Side-chain recognition between a minibinder and a Kurthia polysaccharide biosynthesis protein

The starting design is a 74-residue minibinder of helices and strands that takes up no well-defined position on its target, a polysaccharide biosynthesis protein from Kurthia. All structures and binding outcomes here are computed, not measured.

Target sequence: MPVKLVNTIRTKKGFGEAVAQRFATPKSVASAQGFIRMEVLINEKNHDYDEVKICTNWDTKSDFNAWFTSEEAVNTHKRVAKEEDSPMLGNDVSIYEVKYEHYPAVPAK

Starting binder sequence: GSVEIVLLTRSQFEELGDRAEDVAREEAGDDDIPVVIVDVSGLSEADEEYLALAYQAATLAAFDDGVVVIVRPD

Folding the sequences together gives this model.
């Protein structure tokens, strides 16, 4: 069953773009078996915070877990990182079964 | 360098006890780095709670202002 995983992150106002940029470059997940796509969404409408949604789609829940527990994923996360003030106010994870997908019609030959 | 995620089995975590945070800071190379522990060792990989915690941990690592210790089933 295809799934969509969503982490909805609230950031300090003005930090949504910076948080989204942390996900701009693909990591090992882009080569994971069963990985379909990743989307990073921003909503700056709320006056008190920015909102960033980190969305990934997978062929199965097991495919995500196989990547998450892989040595490739763990080693990627051991990279040197620059320290910054934490911009995060909170987060909430939602998991969805993908019931239907529709794509643009393919033009006839 | 810095370490965003430290992965431990339940047995490893229990063996370390109170020292798990020290190990995480040593792996990160920063004695003052904040450490967050996410324990999924009591959950089935099929459980949505496991997936939610795992995904939370995976995405939190991208902030680079701390190290996340994930405790998985043996």
């Amino acid at each position: 069953m295809p799934v969509k995983l969503v982490n909805t992150i609230r950031t300090k106002k003005g930090f949504g773009e910076a948080v989204a940029q942390r996900f701009a470059t693909p990591k090992s997940v882009a080569s994971a078996q069963g990985f379909i796509r990743m989307e990073v969404l921003i909503n700056e409408k709320n006056h008190d915070y920015d909102e960033v949604k980190i969305c990934t789609n997978w062929d199965t829940k097991s495919d995500f877990n196989a990547w998450f527990t892989s040595e490739e994923a763990v080693n990627t996360h051991k990279r040197v990182a620059k320290e910054e003030d934490s911009p995060m106010l909170g987060n909430d994870v939602s998991i969805y079964e993908v019931k239907y997908e529709h794509y643009p019609a393919v033009p006839a030959k | 360098g810095s370490v965003e995620i430290v992965l431990l089995t339940r047995s490893q975590f229990e063996e370390l006890g109170d020292r798990a945070e020290d190990v995480a800071r040593e792996e990160a190379g920063d004695d003052d780095i904040p450490v967050v522990i996410v324990d999924v060792s009591g959950l089935s990989e099929a459980d949505e709670e496991y997936l939610a915690l795992a995904y939370q941990a995976a995405t939190l690592a991208a902030f680079d202002d701390g190290v996340v210790v994930i405790v998985r089933p043996d």

Each step makes substitutions in the baseline, the best binder so far, and is judged against it.

The first step puts leucine in place of both Ala54 and Ala57, in the binder's third helix, where no contacts can yet be assigned. The substitutions are predicted to compromise affinity. The binder still has no settled position, so contacts offer no explanation, and both alanines stay.

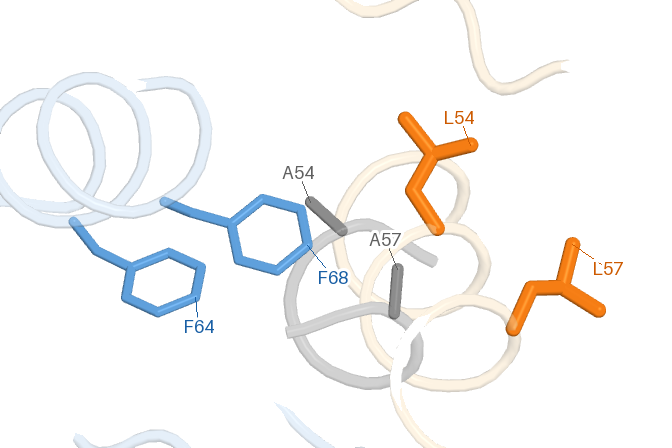
Leucine in place of Ala54 and Ala57, with target Phe64 and Phe68; old side chains are gray, new ones orange and target residues blue. The close-ups each come from a single predicted structure, whose polar contacts are dashed; the text follows the consensus of the predictions, so the two can differ.

Next come lysine in place of loop residue Ser2 and phenylalanine in place of Tyr55 in the third helix, neither with known partners. Once these are made, the binder is expected to grip more loosely than the baseline. Its placement remains uncertain, as does the cause, and the pair is dropped.

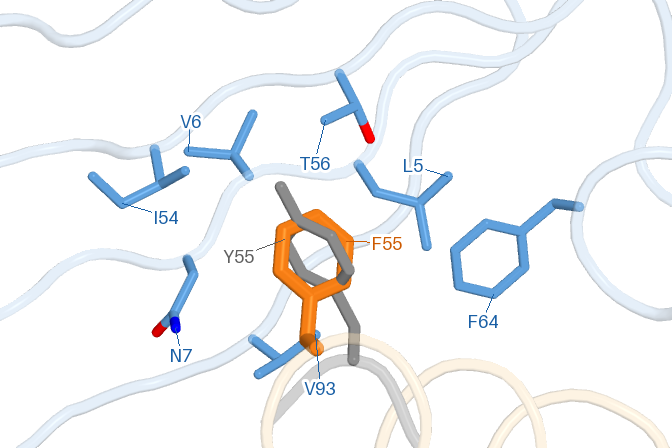
Phenylalanine in place of Tyr55, with target Leu5, Asn7, Phe64 and Val93.

The third step puts alanine in place of loop residue Glu4 and methionine in place of Ala62 in the third helix, again without established contacts. In predicted binding, the result is far superior, and it becomes the baseline. The binder now sits in a definite way, its third helix lying across target helices and strands. Ala4 rests against target Arg79, while Met62 meets target Arg22, Phe23 and His77 and forms a main-chain hydrogen bond with target Val80. The long, flexible methionine plausibly fills space that alanine cannot, although the two substitutions share the credit.

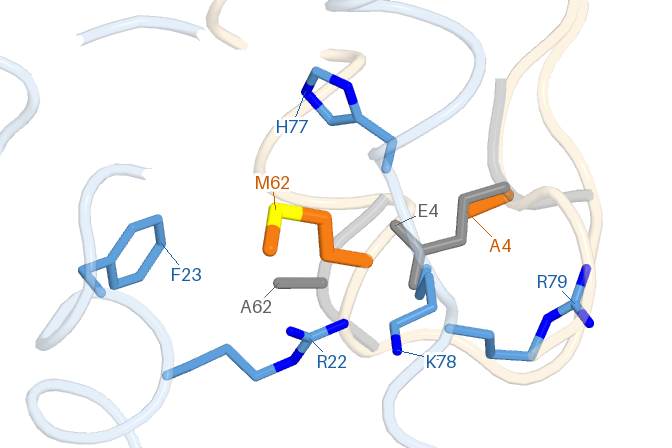
Methionine in place of Ala62 and alanine in place of Glu4, with target Arg22, Phe23, His77 and Arg79, the old binder overlaid on the new pose.

Valine is then tried in place of Ile5, a first-strand residue touching target His77, with tyrosine in place of Phe63, which nestles among target Val19, Arg22, Phe23, Val80, Pro87 and Met88. The prediction is impaired binding, and the baseline stands. Val5 only grazes target Val74. Tyr63 keeps most neighbors but loses target Val80, and its backbone hydrogen bond moves from target Ser86 to Arg22. Either the shorter strand residue or a hydroxyl in a largely nonpolar pocket may be responsible.

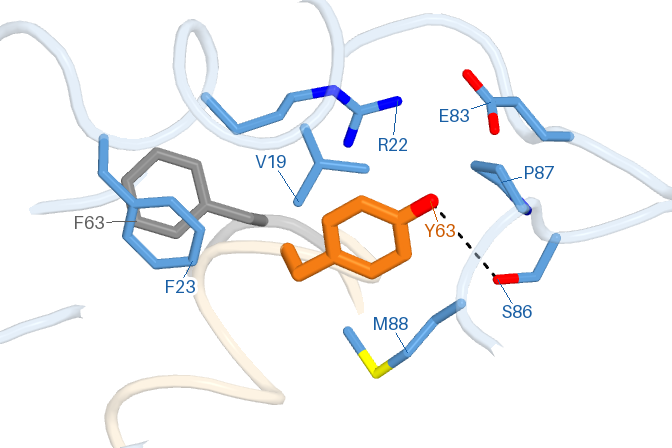
Tyrosine in place of Phe63, with target Val19, Arg22, Phe23, Pro87 and Met88, the old binder overlaid on the new pose.

The fifth step puts leucine in place of Ala54 and glutamine in place of Ala58. Both alanines lie against target Phe68, and Ala58 also meets target His77. The pair severely compromises predicted affinity and is discarded. No reliable placement remains, suggesting that the helix lies too close to these rings to accept larger side chains.

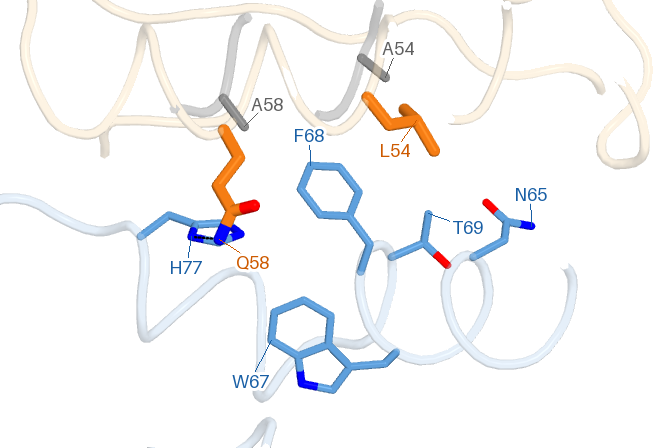
Leucine in place of Ala54 and glutamine in place of Ala58, with target Phe68 and His77.

Histidine goes in place of Glu45, a loop residue brushing target Asn65, and glutamine in place of Leu51, which leans on target Lys61 and Asn65. So altered, the binder is expected to hold far more loosely, and neither substitution is kept. It loses its defined position, perhaps because a polar amide replaces leucine's nonpolar packing poorly.

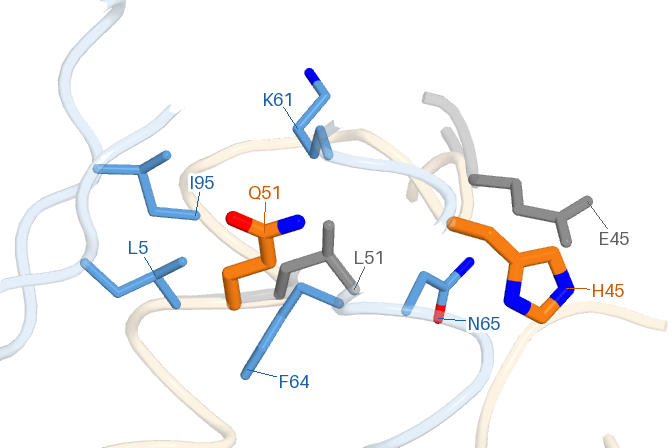
Histidine in place of Glu45 and glutamine in place of Leu51, overlaid on the earlier pose, with target Lys61, Phe64 and Asn65.

The seventh step puts glutamate in place of both Asp64 and Asp65, loop residues in glancing contact with target Arg79. Modelled binding is on par with the baseline, which is retained. The Glu64 backbone hydrogen-bonds to target Arg79 and Glu65 skims target Lys82, while binder Thr59 and Met62 lose some packing. This edge of the interface seems to tolerate longer side chains of the same charge.

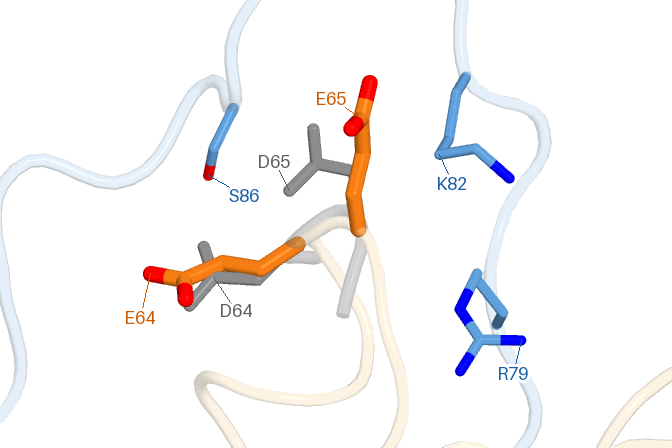
Glutamate in place of Asp64 and Asp65, with target Arg79, Lys82 and Ser86.

Aspartate is next tried in place of Ser2, which hydrogen-bonds to target Arg79, with glutamine in place of Leu7, a strand residue against target Thr69 and Val74. The computed result is essentially unaltered binding, so the baseline stays. Asp2 keeps the main-chain bond to target Arg79 and meets target Lys78. Gln7 touches target Phe68 and hydrogen-bonds to its backbone, which may offset the lost leucine contacts.

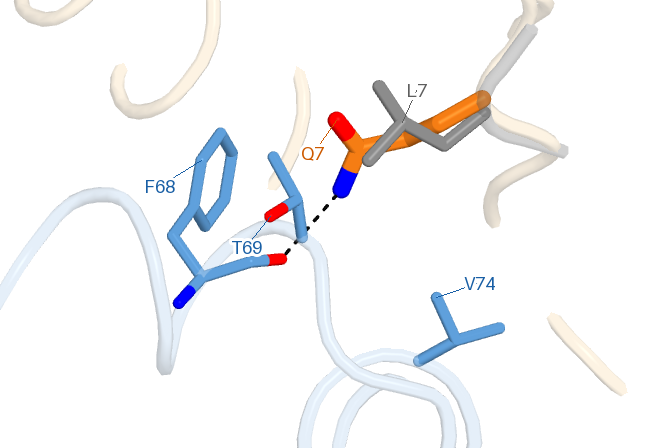
Glutamine in place of Leu7, with target Phe68, Thr69 and Val74.

The ninth step puts phenylalanine in place of Met62 and tryptophan in place of Phe63, neighbors that both press on target Arg22 and Phe23. The substitutions sharply reduce predicted affinity and are set aside. The binder no longer docks convincingly, possibly because the bulkier rings overfill the site.

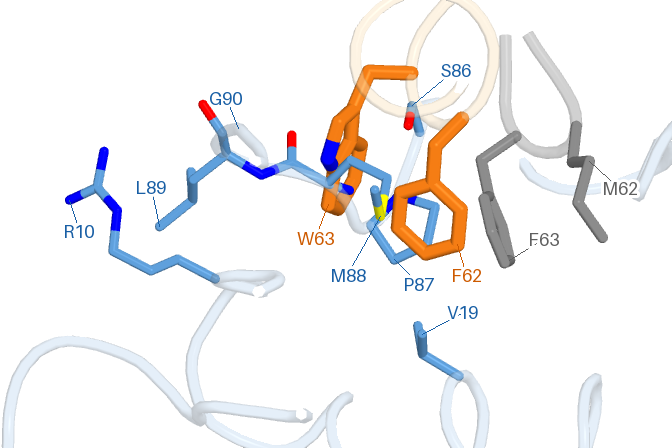
Phenylalanine in place of Met62 and tryptophan in place of Phe63, overlaid on the earlier pose, with target Val19, Pro87 and Met88.

Tyrosine goes in place of Val3, a loop residue lightly touching target His77 and Arg79, and lysine in place of Ala52, which faces target strand residues Val93 and Ile95. With these made, the modelled grip is looser, and the baseline holds. Tyr3 settles against target His77, but Lys52 retains only target Val93, and hydrogen bonds from binder Ser2 to target Arg79 and binder Gln56 to target Asn91 are lost. A long, charged side chain may suit that nonpolar patch poorly.

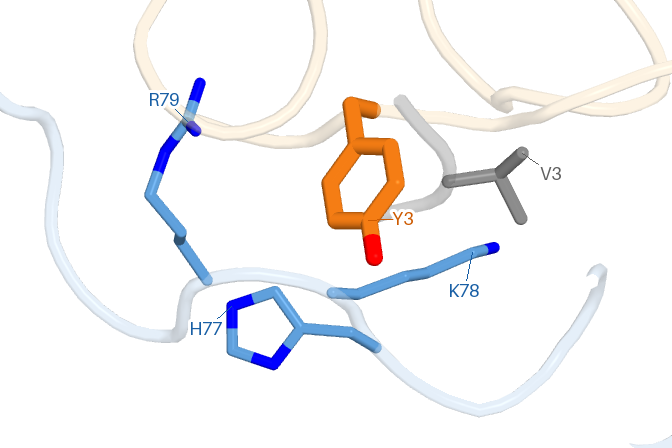
Tyrosine in place of Val3, with target His77, Lys78 and Arg79.

The eleventh step puts methionine in place of both Ala4, beside target Arg79, and Leu60, a helix residue against target Met88. In predicted binding the variant is inferior, and it is dropped. Met4 meets target Lys78 instead, and Met60 adds target Asn91. The whole binder shifts, breaking the main-chain bond between its Ser2 and target Arg79, so the added reach may come at the expense of overall fit.

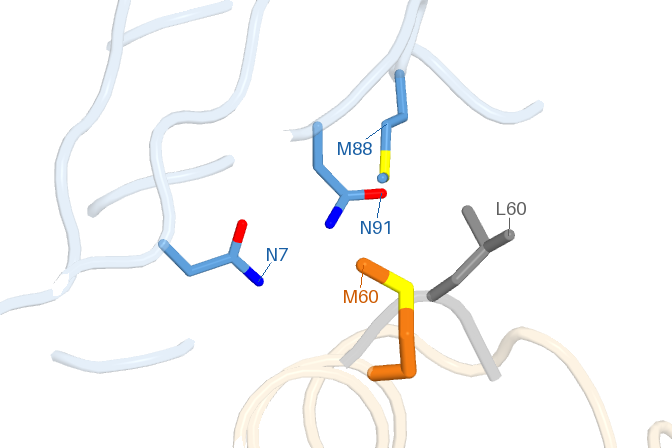
Methionine in place of Leu60, with target Asn7, Met88 and Asn91.

Alanine then goes in place of Gly1, which grazes target Lys78, and methionine in place of Ala58, against target Phe68 and His77. The calculation gives greatly impaired binding, and neither is kept. Ala1 finds no lasting partner. Met58 touches the same rings, but binder Ser2, Gln56 and Thr59 all lose contacts. As with glutamine here, a larger side chain plausibly wedges the surfaces apart.

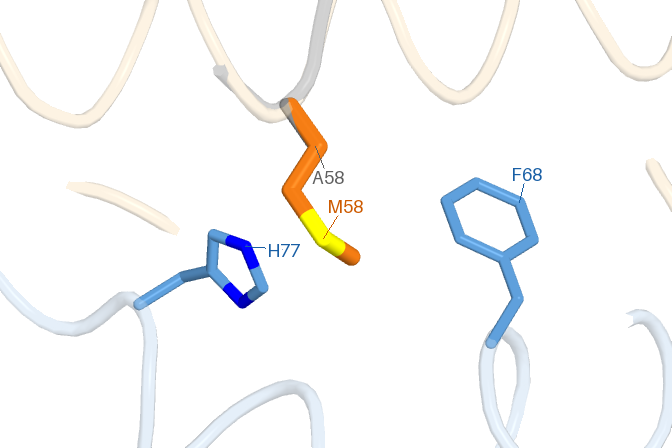
Methionine in place of Ala58, with target Phe68 and His77.

The thirteenth step puts leucine in place of both Ala28, a second-helix residue with no consistent target contact, and Glu45, at the fringe of target Asn65. The pair badly compromises computed affinity and is rejected. Placement becomes uncertain, which such sparse contacts do not explain.

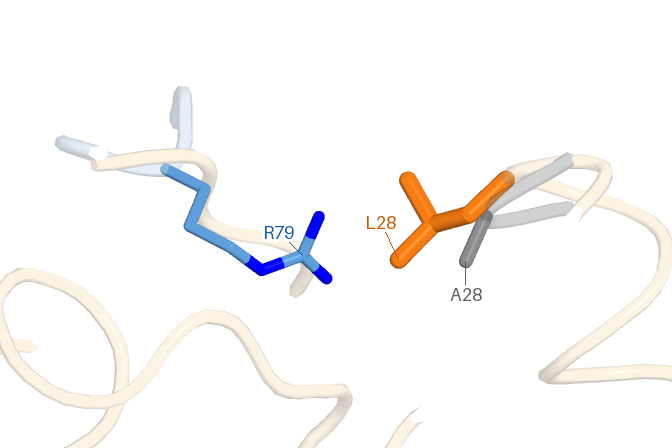
Leucine in place of Ala28, overlaid on the earlier pose, with target Arg79.

Arginine is tried in place of Leu7, against target Thr69 and Val74, with alanine in place of Met62, against target Arg22, Phe23 and His77. Once both are made, the binder is expected to grip far more loosely, and the baseline remains. The defined position disappears, consistent with methionine serving as an anchor, though arginine may also contribute.

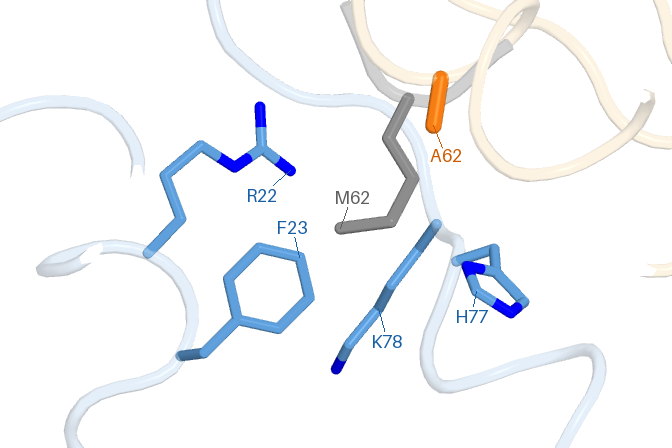
Alanine in place of Met62, with target Arg22, Phe23 and His77.

The fifteenth step puts tryptophan in place of Gln56, which lies along target Asn91, Asp92 and Val93 and hydrogen-bonds to that strand, and glutamine in place of Phe63, in the pocket by target Val19 and Pro87. Predicted binding is far inferior, and both are discarded. No dependable pose survives, probably because the pair removes a hydrogen-bonding amide and a well-packed ring together.

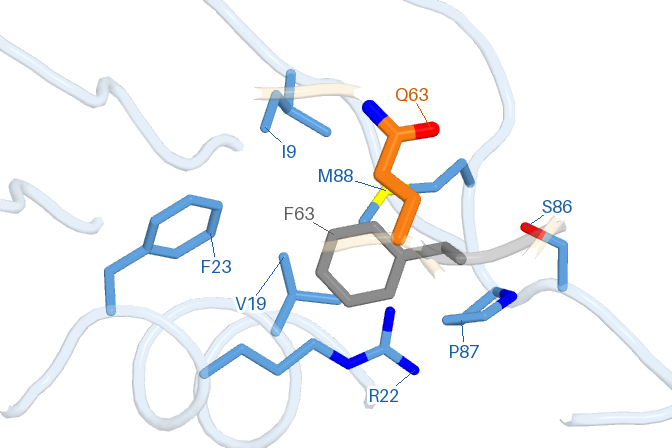
Glutamine in place of Phe63, with target Val19, Phe23, Pro87 and Met88.

Leucine goes in place of Val40, a loop residue without a regular target partner, and aspartate in place of Glu48, which rests on target Lys61 and Ile95 from the third helix. The prediction is greatly improved binding, and this becomes the baseline. Leu40 still has no partner, while Asp48 keeps target Ile95 and forms a salt bridge with target Lys61. Binder Glu45 gains a hydrogen bond to target Asn65, binder Tyr55 trades target Phe68 for Asn7, and binder Gln56 loses its bonds to target Asn91. The shorter acid may position its charge better, but a contribution from Leu40 cannot be excluded.

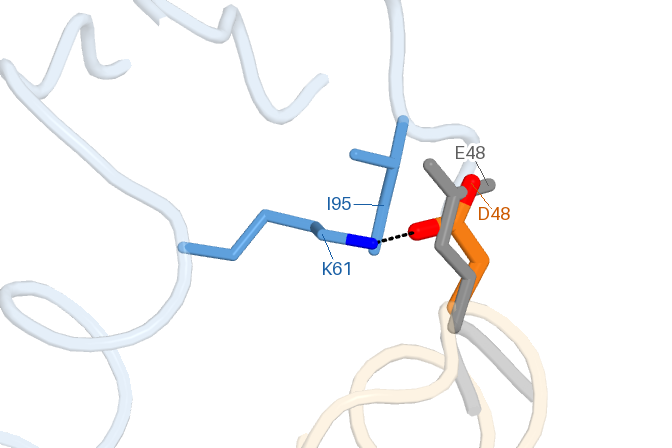
Aspartate in place of Glu48, with target Lys61 and Ile95.

The seventeenth step puts asparagine in place of Ser2, hydrogen-bonded to target Arg79, and arginine in place of Leu7, against target Thr69 and Val74. The substitutions strongly compromise predicted affinity and are not kept. Asn2 merely brushes target Lys78 and Arg79, and Arg7 skims target Phe68 and Val74. Binder Val3 and Glu45 also lose hydrogen bonds, and the likely cause is that the binder's opening segment loosens from the surface.

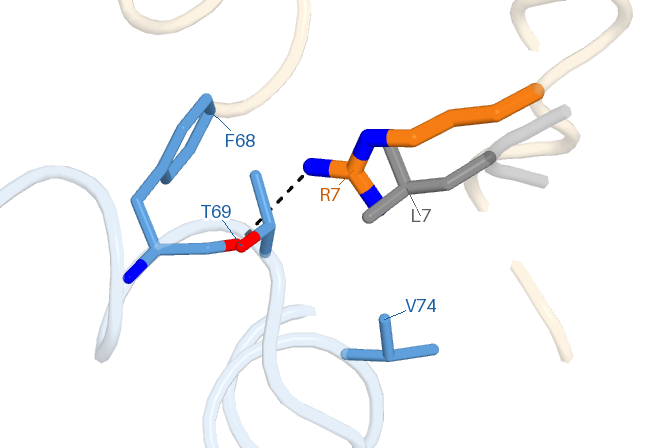
Arginine in place of Leu7, with target Phe68, Thr69 and Val74.

The best design overall comes from the sixteenth step, with alanine in place of Glu4, leucine in place of Val40, aspartate in place of Glu48 and methionine in place of Ala62. Its interface is confidently modelled, and it is predicted to bind far better than the start.

Final binder sequence: GSVAIVLLTRSQFEELGDRAEDVAREEAGDDDIPVVIVDLSGLSEADDEYLALAYQAATLAMFDDGVVVIVRPD

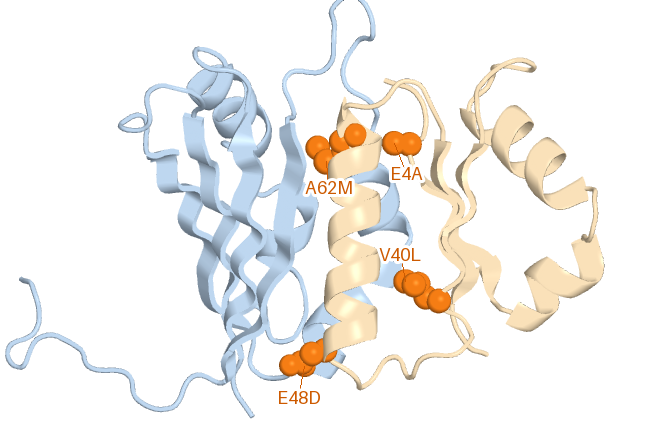
The final complex, with the target pale blue, the binder pale orange and side chains that differ from the start as orange spheres.

The predictions favor a binder whose third helix carries the interface, though every preference is inferred from paired substitutions. At one end, flexible Met62 lies against target Phe23 and His77, and aromatic Phe63 fills the pocket by target Val19, Pro87 and Met88. At the other, a short acid at position 48 pairs with target Lys61, beside nonpolar Leu51. Between them, binder positions 52, 54 and 58 are best kept small, Tyr55 covers target Leu5, Phe64 and Val93, and binder Gln56 and Thr59 hydrogen-bond to the target's strands. Alongside, the binder's opening segment offers backbone hydrogen bonds to target Arg79 and sets Ile5 and Leu7 against target Val74.

The predictions tolerate glutamate at binder positions 64 and 65, and aspartate at 2 together with glutamine at 7. They disfavor bulk facing target Phe68, larger or more polar replacements for binder Phe63, and designs that give up Met62 or Glu45 or carry arginine at position 7.